# Substitutions in a helical minibinder against a DUF503 protein

We started from a 68-residue helical minibinder, set against a DUF503 domain-containing protein from Planctomycetota.

Target: MIALGVSIGVHPWFANVAARPRWASMVIGVLQVELGIDGARSLKDKRRVVSSLKDRLHRHHQVSVAEVGSQDDCQVAIIGIVLASSDVSHCQSVLDRILVRIRDLRGCALNDQTTEILTGR

Starting binder: MDELEALLAGANPADAVFIYLFVEAFENFVRAEGLDPEPRPESFRQVLRLLRRFLRRRRRRRRRRRRR

Modelled complex:
Amino acid sequence: MIALGVSIGVHPWFANVAARPRWASMVIGVLQVELGIDGARSLKDKRRVVSSLKDRLHRHHQVSVAEVGSQDDCQVAIIGIVLASSDVSHCQSVLDRILVRIRDLRGCALNDQTTEILTGR
Amino acid sequence: MDELEALLAGANPADAVFIYLFVEAFENFVRAEGLDPEPRPESFRQVLRLLRRFLRRRRRRRRRRRRR
């Protein structure tokens, strides 16, 4: 029986005042990885590896990806990966899948990883 | 000057890239959730809070590594 609360609790103007924006529950997942690219002998070689990784990640996940450091070193790529979600578990799941993909890459080694999930506490 | 410009003005290159990554991630989130295309007042402040927290932690980690 919902008629009891209709006049009092579910007034249309109450919905506008009580509405909570979904971005208040937004979380941001950040993954930074350091890749060793032993076979790269030029920055062009590194750029090809990094571009391939970015394309692969974008095909499977809605994430933002870019090189964030060591741009002058052709054998090291530091990659930043960021996503926003309303669900911590989803955010963690996506980052975990990305790490699996990175560990399975051939031609480069995962030297270091840092994961951070930022919540609005 | 808005808050985003202030963050970029004080950012090293790596931090600047992360600023762009956070903004892009936010835009993707807004689009995927079907939210109002004008989300900047409240929702963008939340992104900026999280971004400032992240950059602060990142700078602290770099300082420790450099001192070794």

The binder's second and third helices lay across the target's strands. Binder Phe18, Leu21, Phe22 and Phe54 covered a greasy surface that included target Ile28, Val30, Val68, Val82 and Leu118. At one end, binder Phe29 met target Trp23 and Met26; at the other, binder Arg57 and Arg61 paired with target Glu116.

All structures and binding effects here were computed, not measured. A script chose the substitutions, making each variant from the best design so far.

## 1. p.Phe29Met + p.Leu50Phe

Binder Phe29 touched target Trp23, Met26 and Ala84 through Ser86, while binder Leu50 touched target Ile28 and Leu118. In this variant, predicted recognition of the target was about equal to that of the starting design, which we kept.

The pose shifted. Methionine retained all but target Ser86, and the new phenylalanine also reached target Met26, Val27, Thr119 and Gly120. Both sites stayed hydrophobic, which probably explained the tolerance.

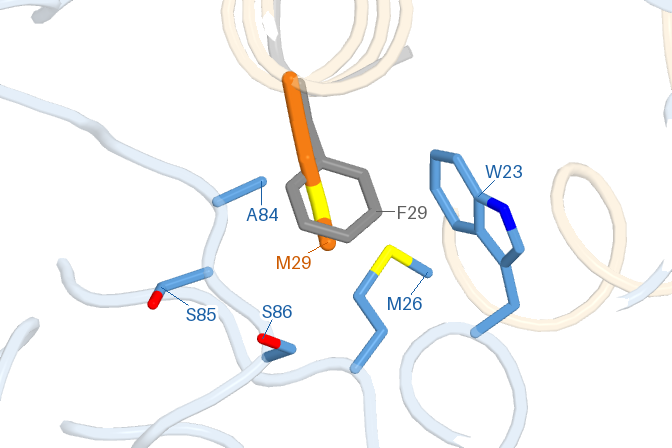
p.Phe29Met near target Trp23, Met26 and Ala84, with the old binder overlaid on the new pose: old side chain gray, new orange, target blue. These views use one predicted model apiece and draw its polar contacts as dashes; the text follows the consensus of the predictions, so the two can differ.

## 2. p.Glu33Ala + p.Arg58Gln

Binder Glu33 formed a salt bridge with target Arg22, and binder Arg58 hydrogen-bonded to target Gln32. Relative to the starting design, predicted affinity was neither raised nor lowered, so we left the pair behind.

Glutamine preserved the hydrogen bond, which needed no charge. Alanine gave up the salt bridge, suggesting that it contributed little.

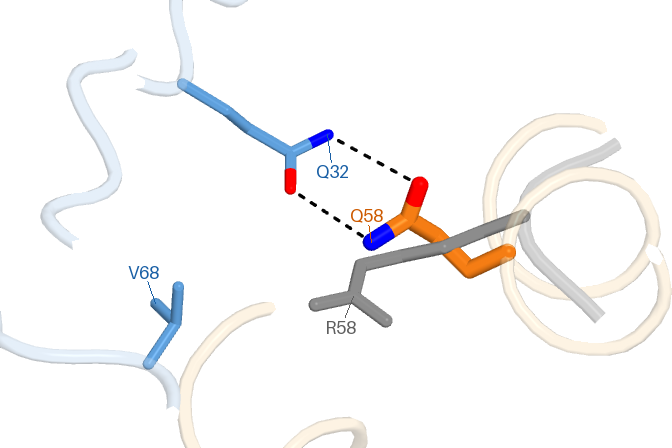
p.Arg58Gln beside target Gln32 and Val68.

## 3. p.Ala25Arg + p.Arg53Tyr

Binder Ala25 nestled against target Val82 and Leu83, its backbone bonded to target Ser64. Binder Arg53 hydrogen-bonded to the backbone of target Thr119. With these substitutions, predicted affinity fell, and we dropped them.

The new arginine bonded to target Gln62 and Ser64, but binder Leu21 and Glu24 lost some packing. Tyrosine leaned on target Leu118 without the Thr119 bond. Crowding at position 25 was a plausible cause, though neither change was tested alone.

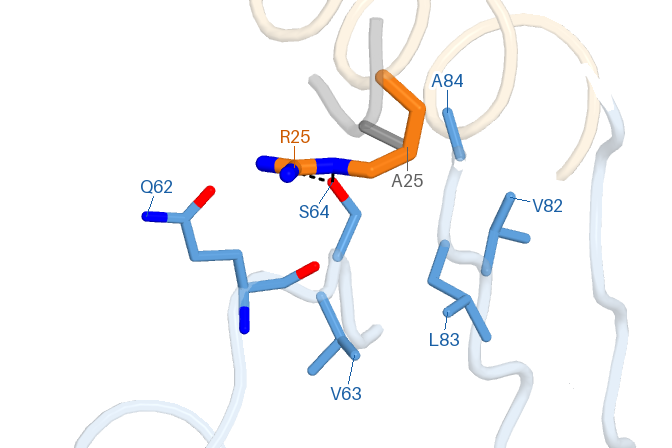
p.Ala25Arg among target Gln62, Ser64, Val82 and Leu83.

## 4. p.Val17Tyr + p.Phe18Leu

Binder Val17 touched target Val68, and binder Phe18 spanned target Val30, Val68, Gly80 and Val82. The modelled complex seemed far more loosely bound, and the starting design stayed.

Tyrosine added target Gln71, but leucine held only target Val68. Because glycine has no side chain, target Gly80 likely left a hollow that a ring filled better. The bulky tyrosine may have shared the blame.

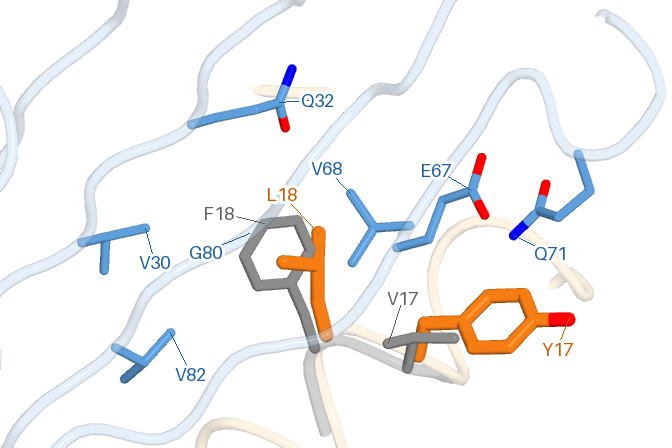
p.Val17Tyr + p.Phe18Leu facing target Val30, Val68, Gln71, Gly80 and Val82.

## 5. p.Pro39Glu + p.Arg45Gln

Neither binder Pro39 nor Arg45, both in the third helix, had a steady target contact. The pair seemed to enhance predicted affinity, and this became the best design so far.

Glu39 now rested on target Trp23, Gln45 still made no steady contact, and binder Phe26 lost target Met26. The new packing may have helped, as might reduced positive charge on an arginine-rich helix; we could not separate the two.

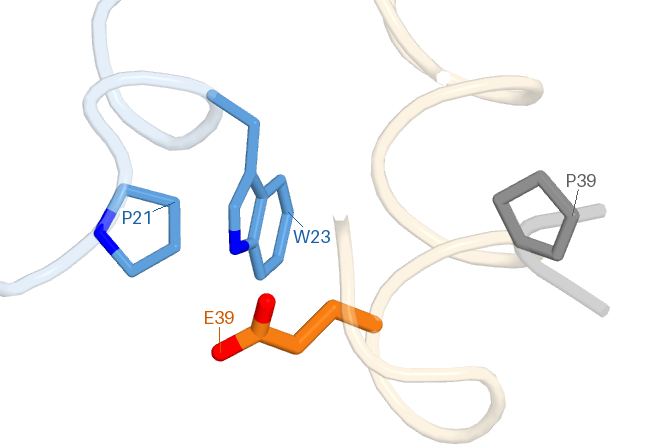
p.Pro39Glu near target Pro21 and Trp23, with the old binder overlaid on the new pose.

## 6. p.Leu21Gln + p.Ala25Ser

Binder Leu21 covered target Ser64 through Ala66, Gly80 and Val82; binder Ala25 sat against target Val82 and Leu83. The predicted binding verdict was steady, and variant 5 stayed.

Glutamine hydrogen-bonded to target Ser64 and the Gly80 backbone, and serine to the target Val82 backbone. Satisfying these polar groups probably offset the lost hydrophobic character, and serine was still small.

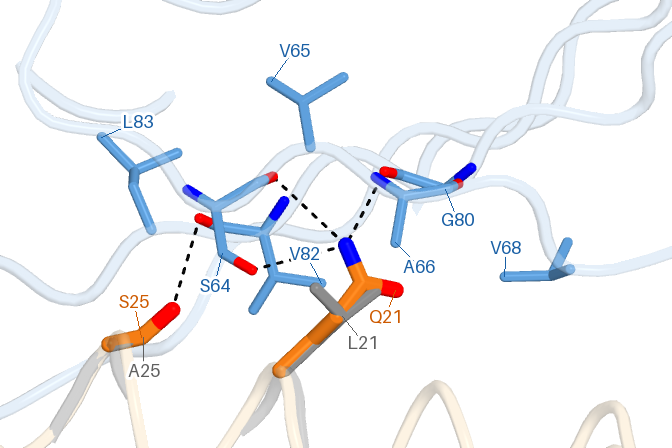
p.Leu21Gln + p.Ala25Ser against target Ser64, Gly80, Val82 and Leu83.

## 7. p.Leu21Lys + p.Asn28Tyr

Binder Leu21 lay over target Ser64 through Ala66, Gly80 and Val82, and binder Asn28 touched target Gln62. Computed recognition matched that of the best design so far, which we retained.

Lysine still reached target Ser64, Ala66 and Val82, while tyrosine settled on target Val63 and Ser64. Like glutamine, lysine has a carbon stem that could partly stand in for leucine.

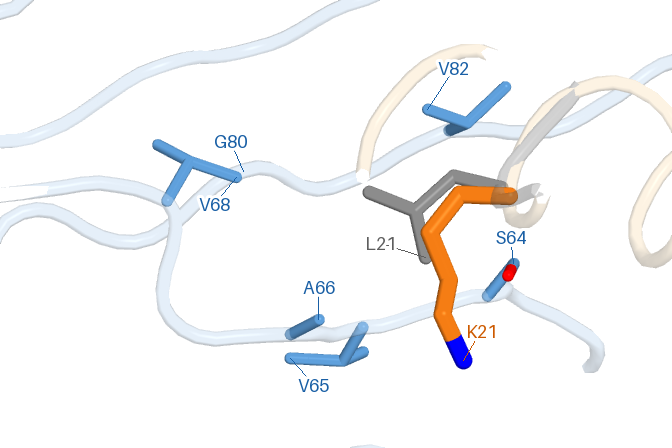
p.Leu21Lys beside target Ser64, Ala66 and Val82.

## 8. p.Glu24Gln + p.Glu39Asp

Consider binder Glu24, hydrogen-bonded to target Ser64, and binder Glu39, resting on target Trp23. Replacing them moved predicted affinity neither up nor down, so variant 5 remained.

Glutamine touched target Ser64 without the hydrogen bond, and aspartate still reached target Trp23. Apparently neither that bond nor glutamate's extra length was essential.

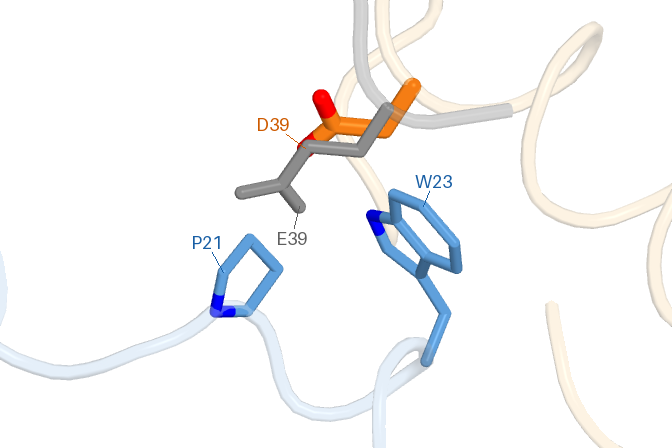
p.Glu39Asp near target Pro21 and Trp23.

## 9. p.Ser43Ala + p.Val47Phe

In the third helix, binder Ser43 touched target Trp23, and binder Val47 touched target Met26. Once the binder carried these substitutions, its predicted affinity rose, giving a new best design so far.

Alanine stayed on target Trp23, while phenylalanine bridged target Met26 and Ile28. Binder Phe26 regained target Met26, and binder Arg53 picked up target Leu118. The ring likely filled out the hydrophobic interface, and alanine suits helices better than serine; either could have contributed.

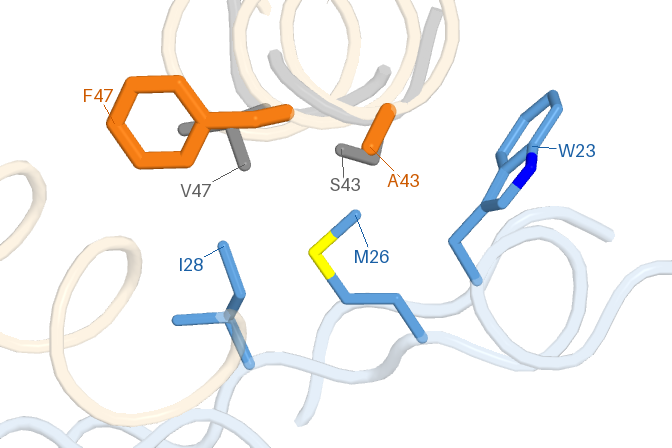
p.Ser43Ala + p.Val47Phe against target Trp23, Met26 and Ile28, with the old binder overlaid on the new pose.

## 10. p.Val17Ile + p.Gln46Ile

Binder Val17 touched target Val68, and binder Gln46 lay on target Trp23 and Met26. The modelled complex seemed just as tightly bound, so we stayed with variant 9.

Ile17 kept the same partner, Ile46 added target Ala24, and binder Glu39 hydrogen-bonded to target Trp23. The contacts did not explain why these additions brought no gain.

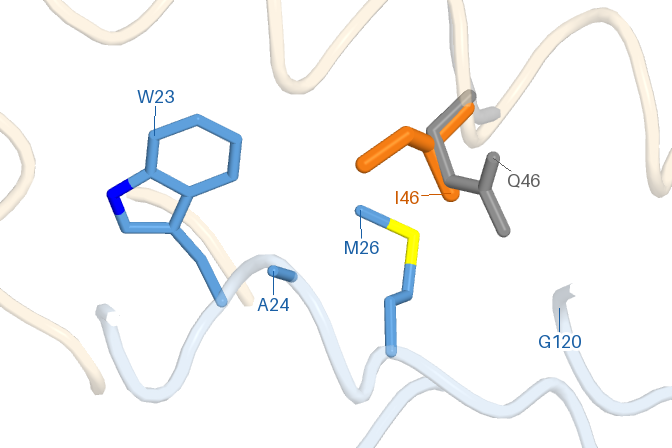
p.Gln46Ile beside target Trp23, Ala24 and Met26.

## 11. p.Ala14Ser + p.Glu42Pro

Binder Ala14 only grazed target Val68, while binder Glu42 rested on target Trp23. The pair seemed to leave predicted affinity intact and was not carried forward.

Serine bonded to the target Val68 backbone, and proline kept target Trp23. However, binder Phe18 lost target Gln32 and binder Leu35 lost target Trp23, so gains and losses may have cancelled.

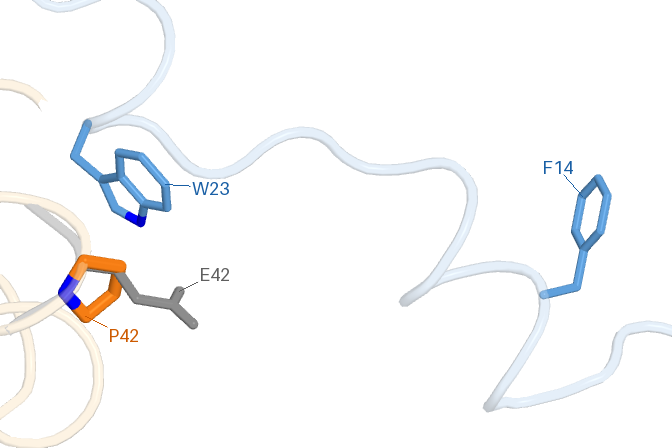
p.Glu42Pro near target Phe14 and Trp23.

## 12. p.Ala14Ser + p.Val17Ile

Both binder positions faced target Val68, Ala14 faintly and Val17 steadily. The computed binding verdict was unchanged, and variant 9 stood.

Serine again found the target Val68 backbone, isoleucine held its valine partner, and binder Phe18 again lost target Gln32. A hydrogen bond at the rim may simply have replaced one to water.

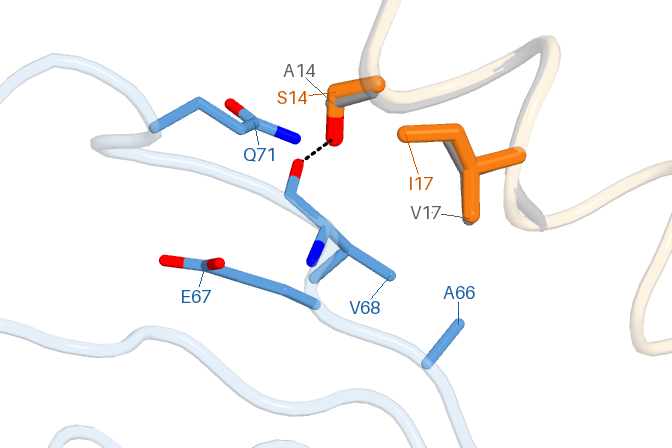
p.Ala14Ser + p.Val17Ile beside target Ala66, Glu67 and Val68.

## 13. p.Leu4Ile + p.Val17Ile

Binder Leu4, in the first helix, had no steady target contact; binder Val17 touched target Val68. Predicted recognition was on a par with that of variant 9, which we kept.

Neither residue changed partners. The extra carbon at position 17 apparently found nothing more to cover.

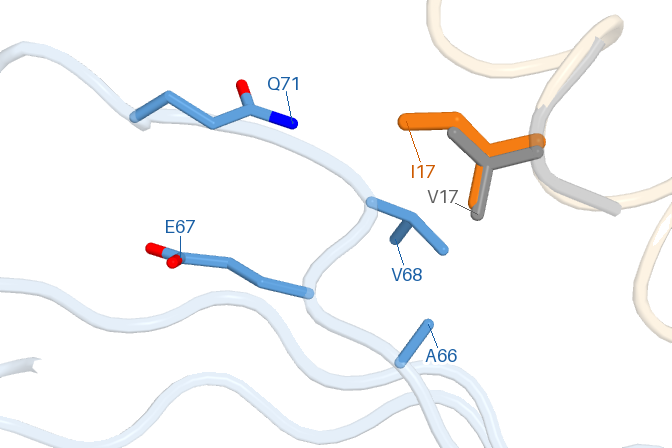
p.Val17Ile next to target Val68 and Gln71.

## 14. p.Glu24Gln + p.Arg53Glu

Binder Glu24 hydrogen-bonded to target Ser64, while binder Arg53 leaned on target Leu118 and bonded to the target Thr119 backbone. Predicted affinity was neither raised nor lowered, and we set the pair aside.

Both hydrogen bonds vanished, but packing survived, and binder Arg57 gained target Leu118. Tolerance of this charge reversal hinted that the Thr119 bond was dispensable, making position 25 the likelier trouble in variant 3.

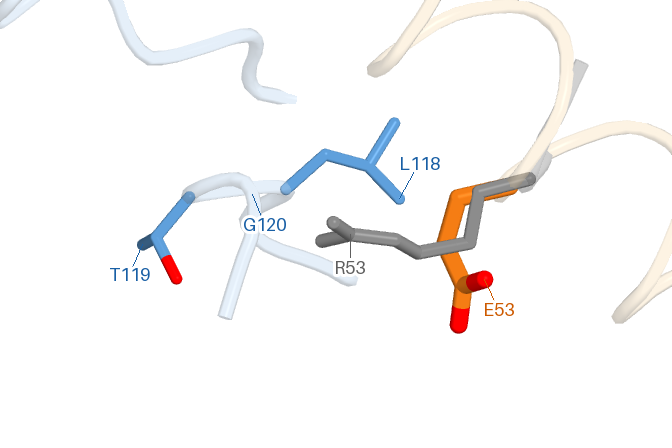
p.Arg53Glu beside target Leu118, Thr119 and Gly120.

## 15. p.Asp2Pro + p.Val17Ile

Binder Asp2 had no steady target contact, and binder Val17 sat on target Val68. With both replaced, expected affinity held steady, as did our choice of variant 9.

Proline stayed off the interface, and isoleucine stayed on target Val68. Proline is usually tolerated at the start of a helix, which probably applied here.

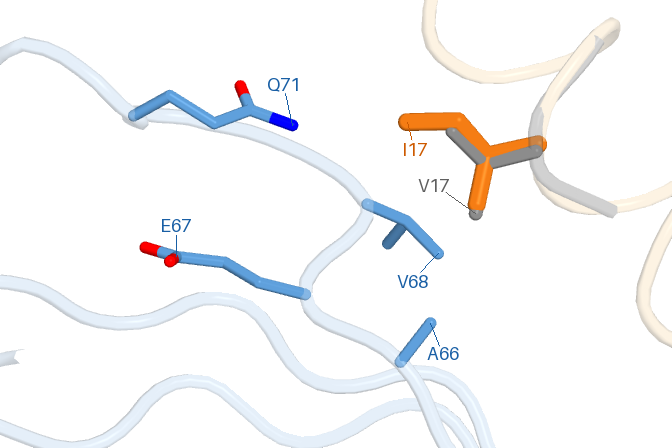
p.Val17Ile near target Ala66 and Val68.

## 16. p.Phe26Val + p.Phe29Asp

Binder Phe26 touched target Met26, and binder Phe29 lay among target Trp23, Met26 and Ala84 through Ser86. The predicted complex seemed more loosely bound, so we discarded the pair.

Valine merely brushed the target. Aspartate formed a salt bridge with target Arg22 but kept only Ala84 of the former partners, and binder Leu35 and Glu39 lost target Trp23. Since methionine had served at position 29, the likely problem was lost hydrophobic bulk at one or both sites.

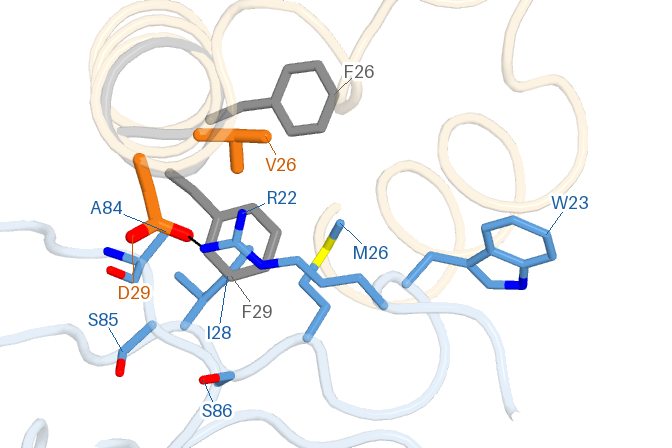
p.Phe26Val + p.Phe29Asp among target Arg22, Trp23, Met26 and Ala84.

## 17. p.Val17Ile + p.Glu42Pro

Binder Val17 touched target Val68, and binder Glu42 touched target Trp23. These substitutions seemed to preserve predicted affinity, and variant 9 remained.

Both new residues kept those partners. The salt bridge to target Arg22 passed from binder Glu33 to Glu39, and binder Gly34 added a backbone bond there. That may have offset packing lost by binder Phe26 and Leu35.

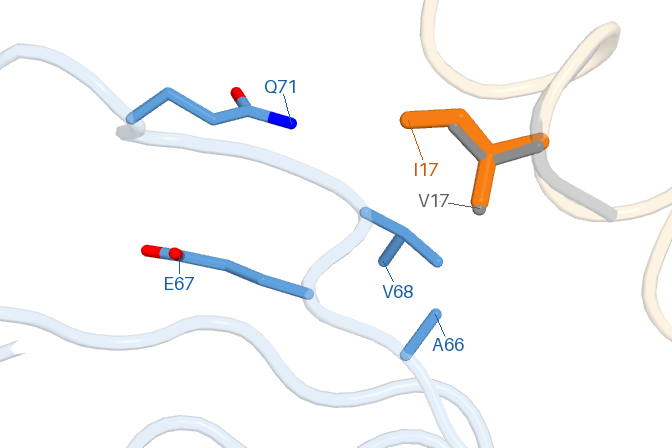
p.Val17Ile beside target Glu67 and Val68.

## 18. p.Glu42Pro + p.Arg68Gln

Binder Glu42 rested on target Trp23, while the binder's terminal Arg68 had no steady contact. The predicted binding verdict was steady, and we did not adopt the pair.

Proline kept target Trp23, though binder Leu35 and Glu39 lost it, and glutamine stayed clear. Target Arg22 again switched to binder Glu39, suggesting that this edge allowed comparable arrangements.

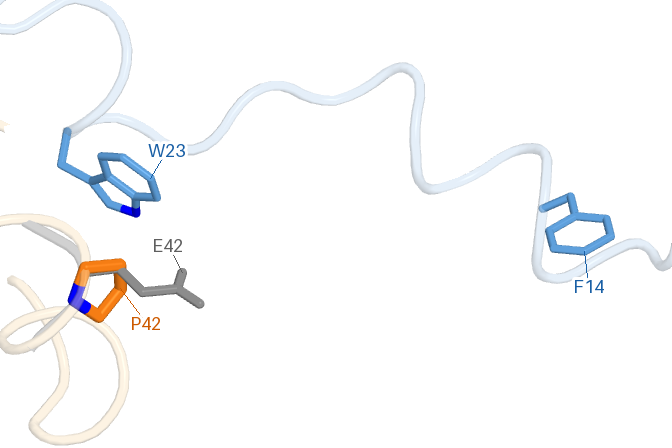
p.Glu42Pro beside target Phe14 and Trp23.

## 19. p.Leu4Ile + p.Arg59Ala

Neither binder Leu4 nor Arg59 made a steady target contact. Predicted recognition equalled that of the best design so far, which stayed in place.

The replacements were also off the interface, which probably explained why so little changed.

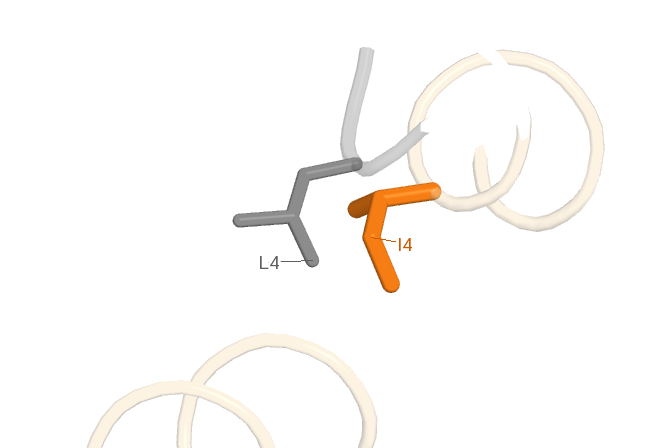
p.Leu4Ile, with no target residue close enough to be drawn.

## What this target wanted from a binder

The best design overall was variant 9, carrying p.Pro39Glu + p.Ser43Ala + p.Arg45Gln + p.Val47Phe. Its interface was confidently modelled, and it was predicted to bind better than the start.

Final binder: MDELEALLAGANPADAVFIYLFVEAFENFVRAEGLDPEERPEAFQQFLRLLRRFLRRRRRRRRRRRRR

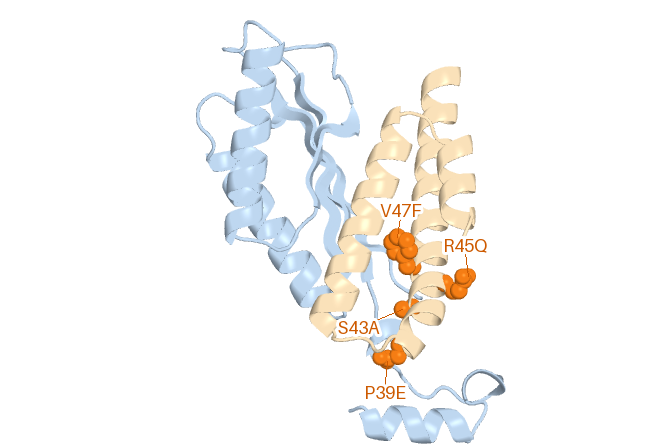
The whole final complex, target pale blue and binder pale orange, with side chains that differ from the start as orange spheres.

The predictions favored broad hydrophobic coverage. Binder Phe18 lay over target Val30, Gly80 and Val82, beside a valine or isoleucine at binder position 17. Binder Phe22 and Phe54, never varied, joined Leu50 in covering target Ile28, Val30 and Leu118. Around target Trp23, Met26 and Ile28, the favored arrangement had large hydrophobic residues at binder positions 26, 29 and 47, alanine at 43, and an acidic residue at 39.

Near target Ser64 and Val82, the models accepted alanine or serine at binder position 25, and leucine or a long polar residue at 21. Individual polar links from binder positions 24, 33 and 53 appeared expendable, while the salt bridges to target Glu116 went untested.

The predictions argued against shrinking Phe18 while enlarging its neighbor, putting a bulky residue at position 25, or trading the rings at 26 and 29 for small or charged side chains. Each warning came from paired substitutions, but together they favored preserving close, greasy packing over adding polar contacts at its expense.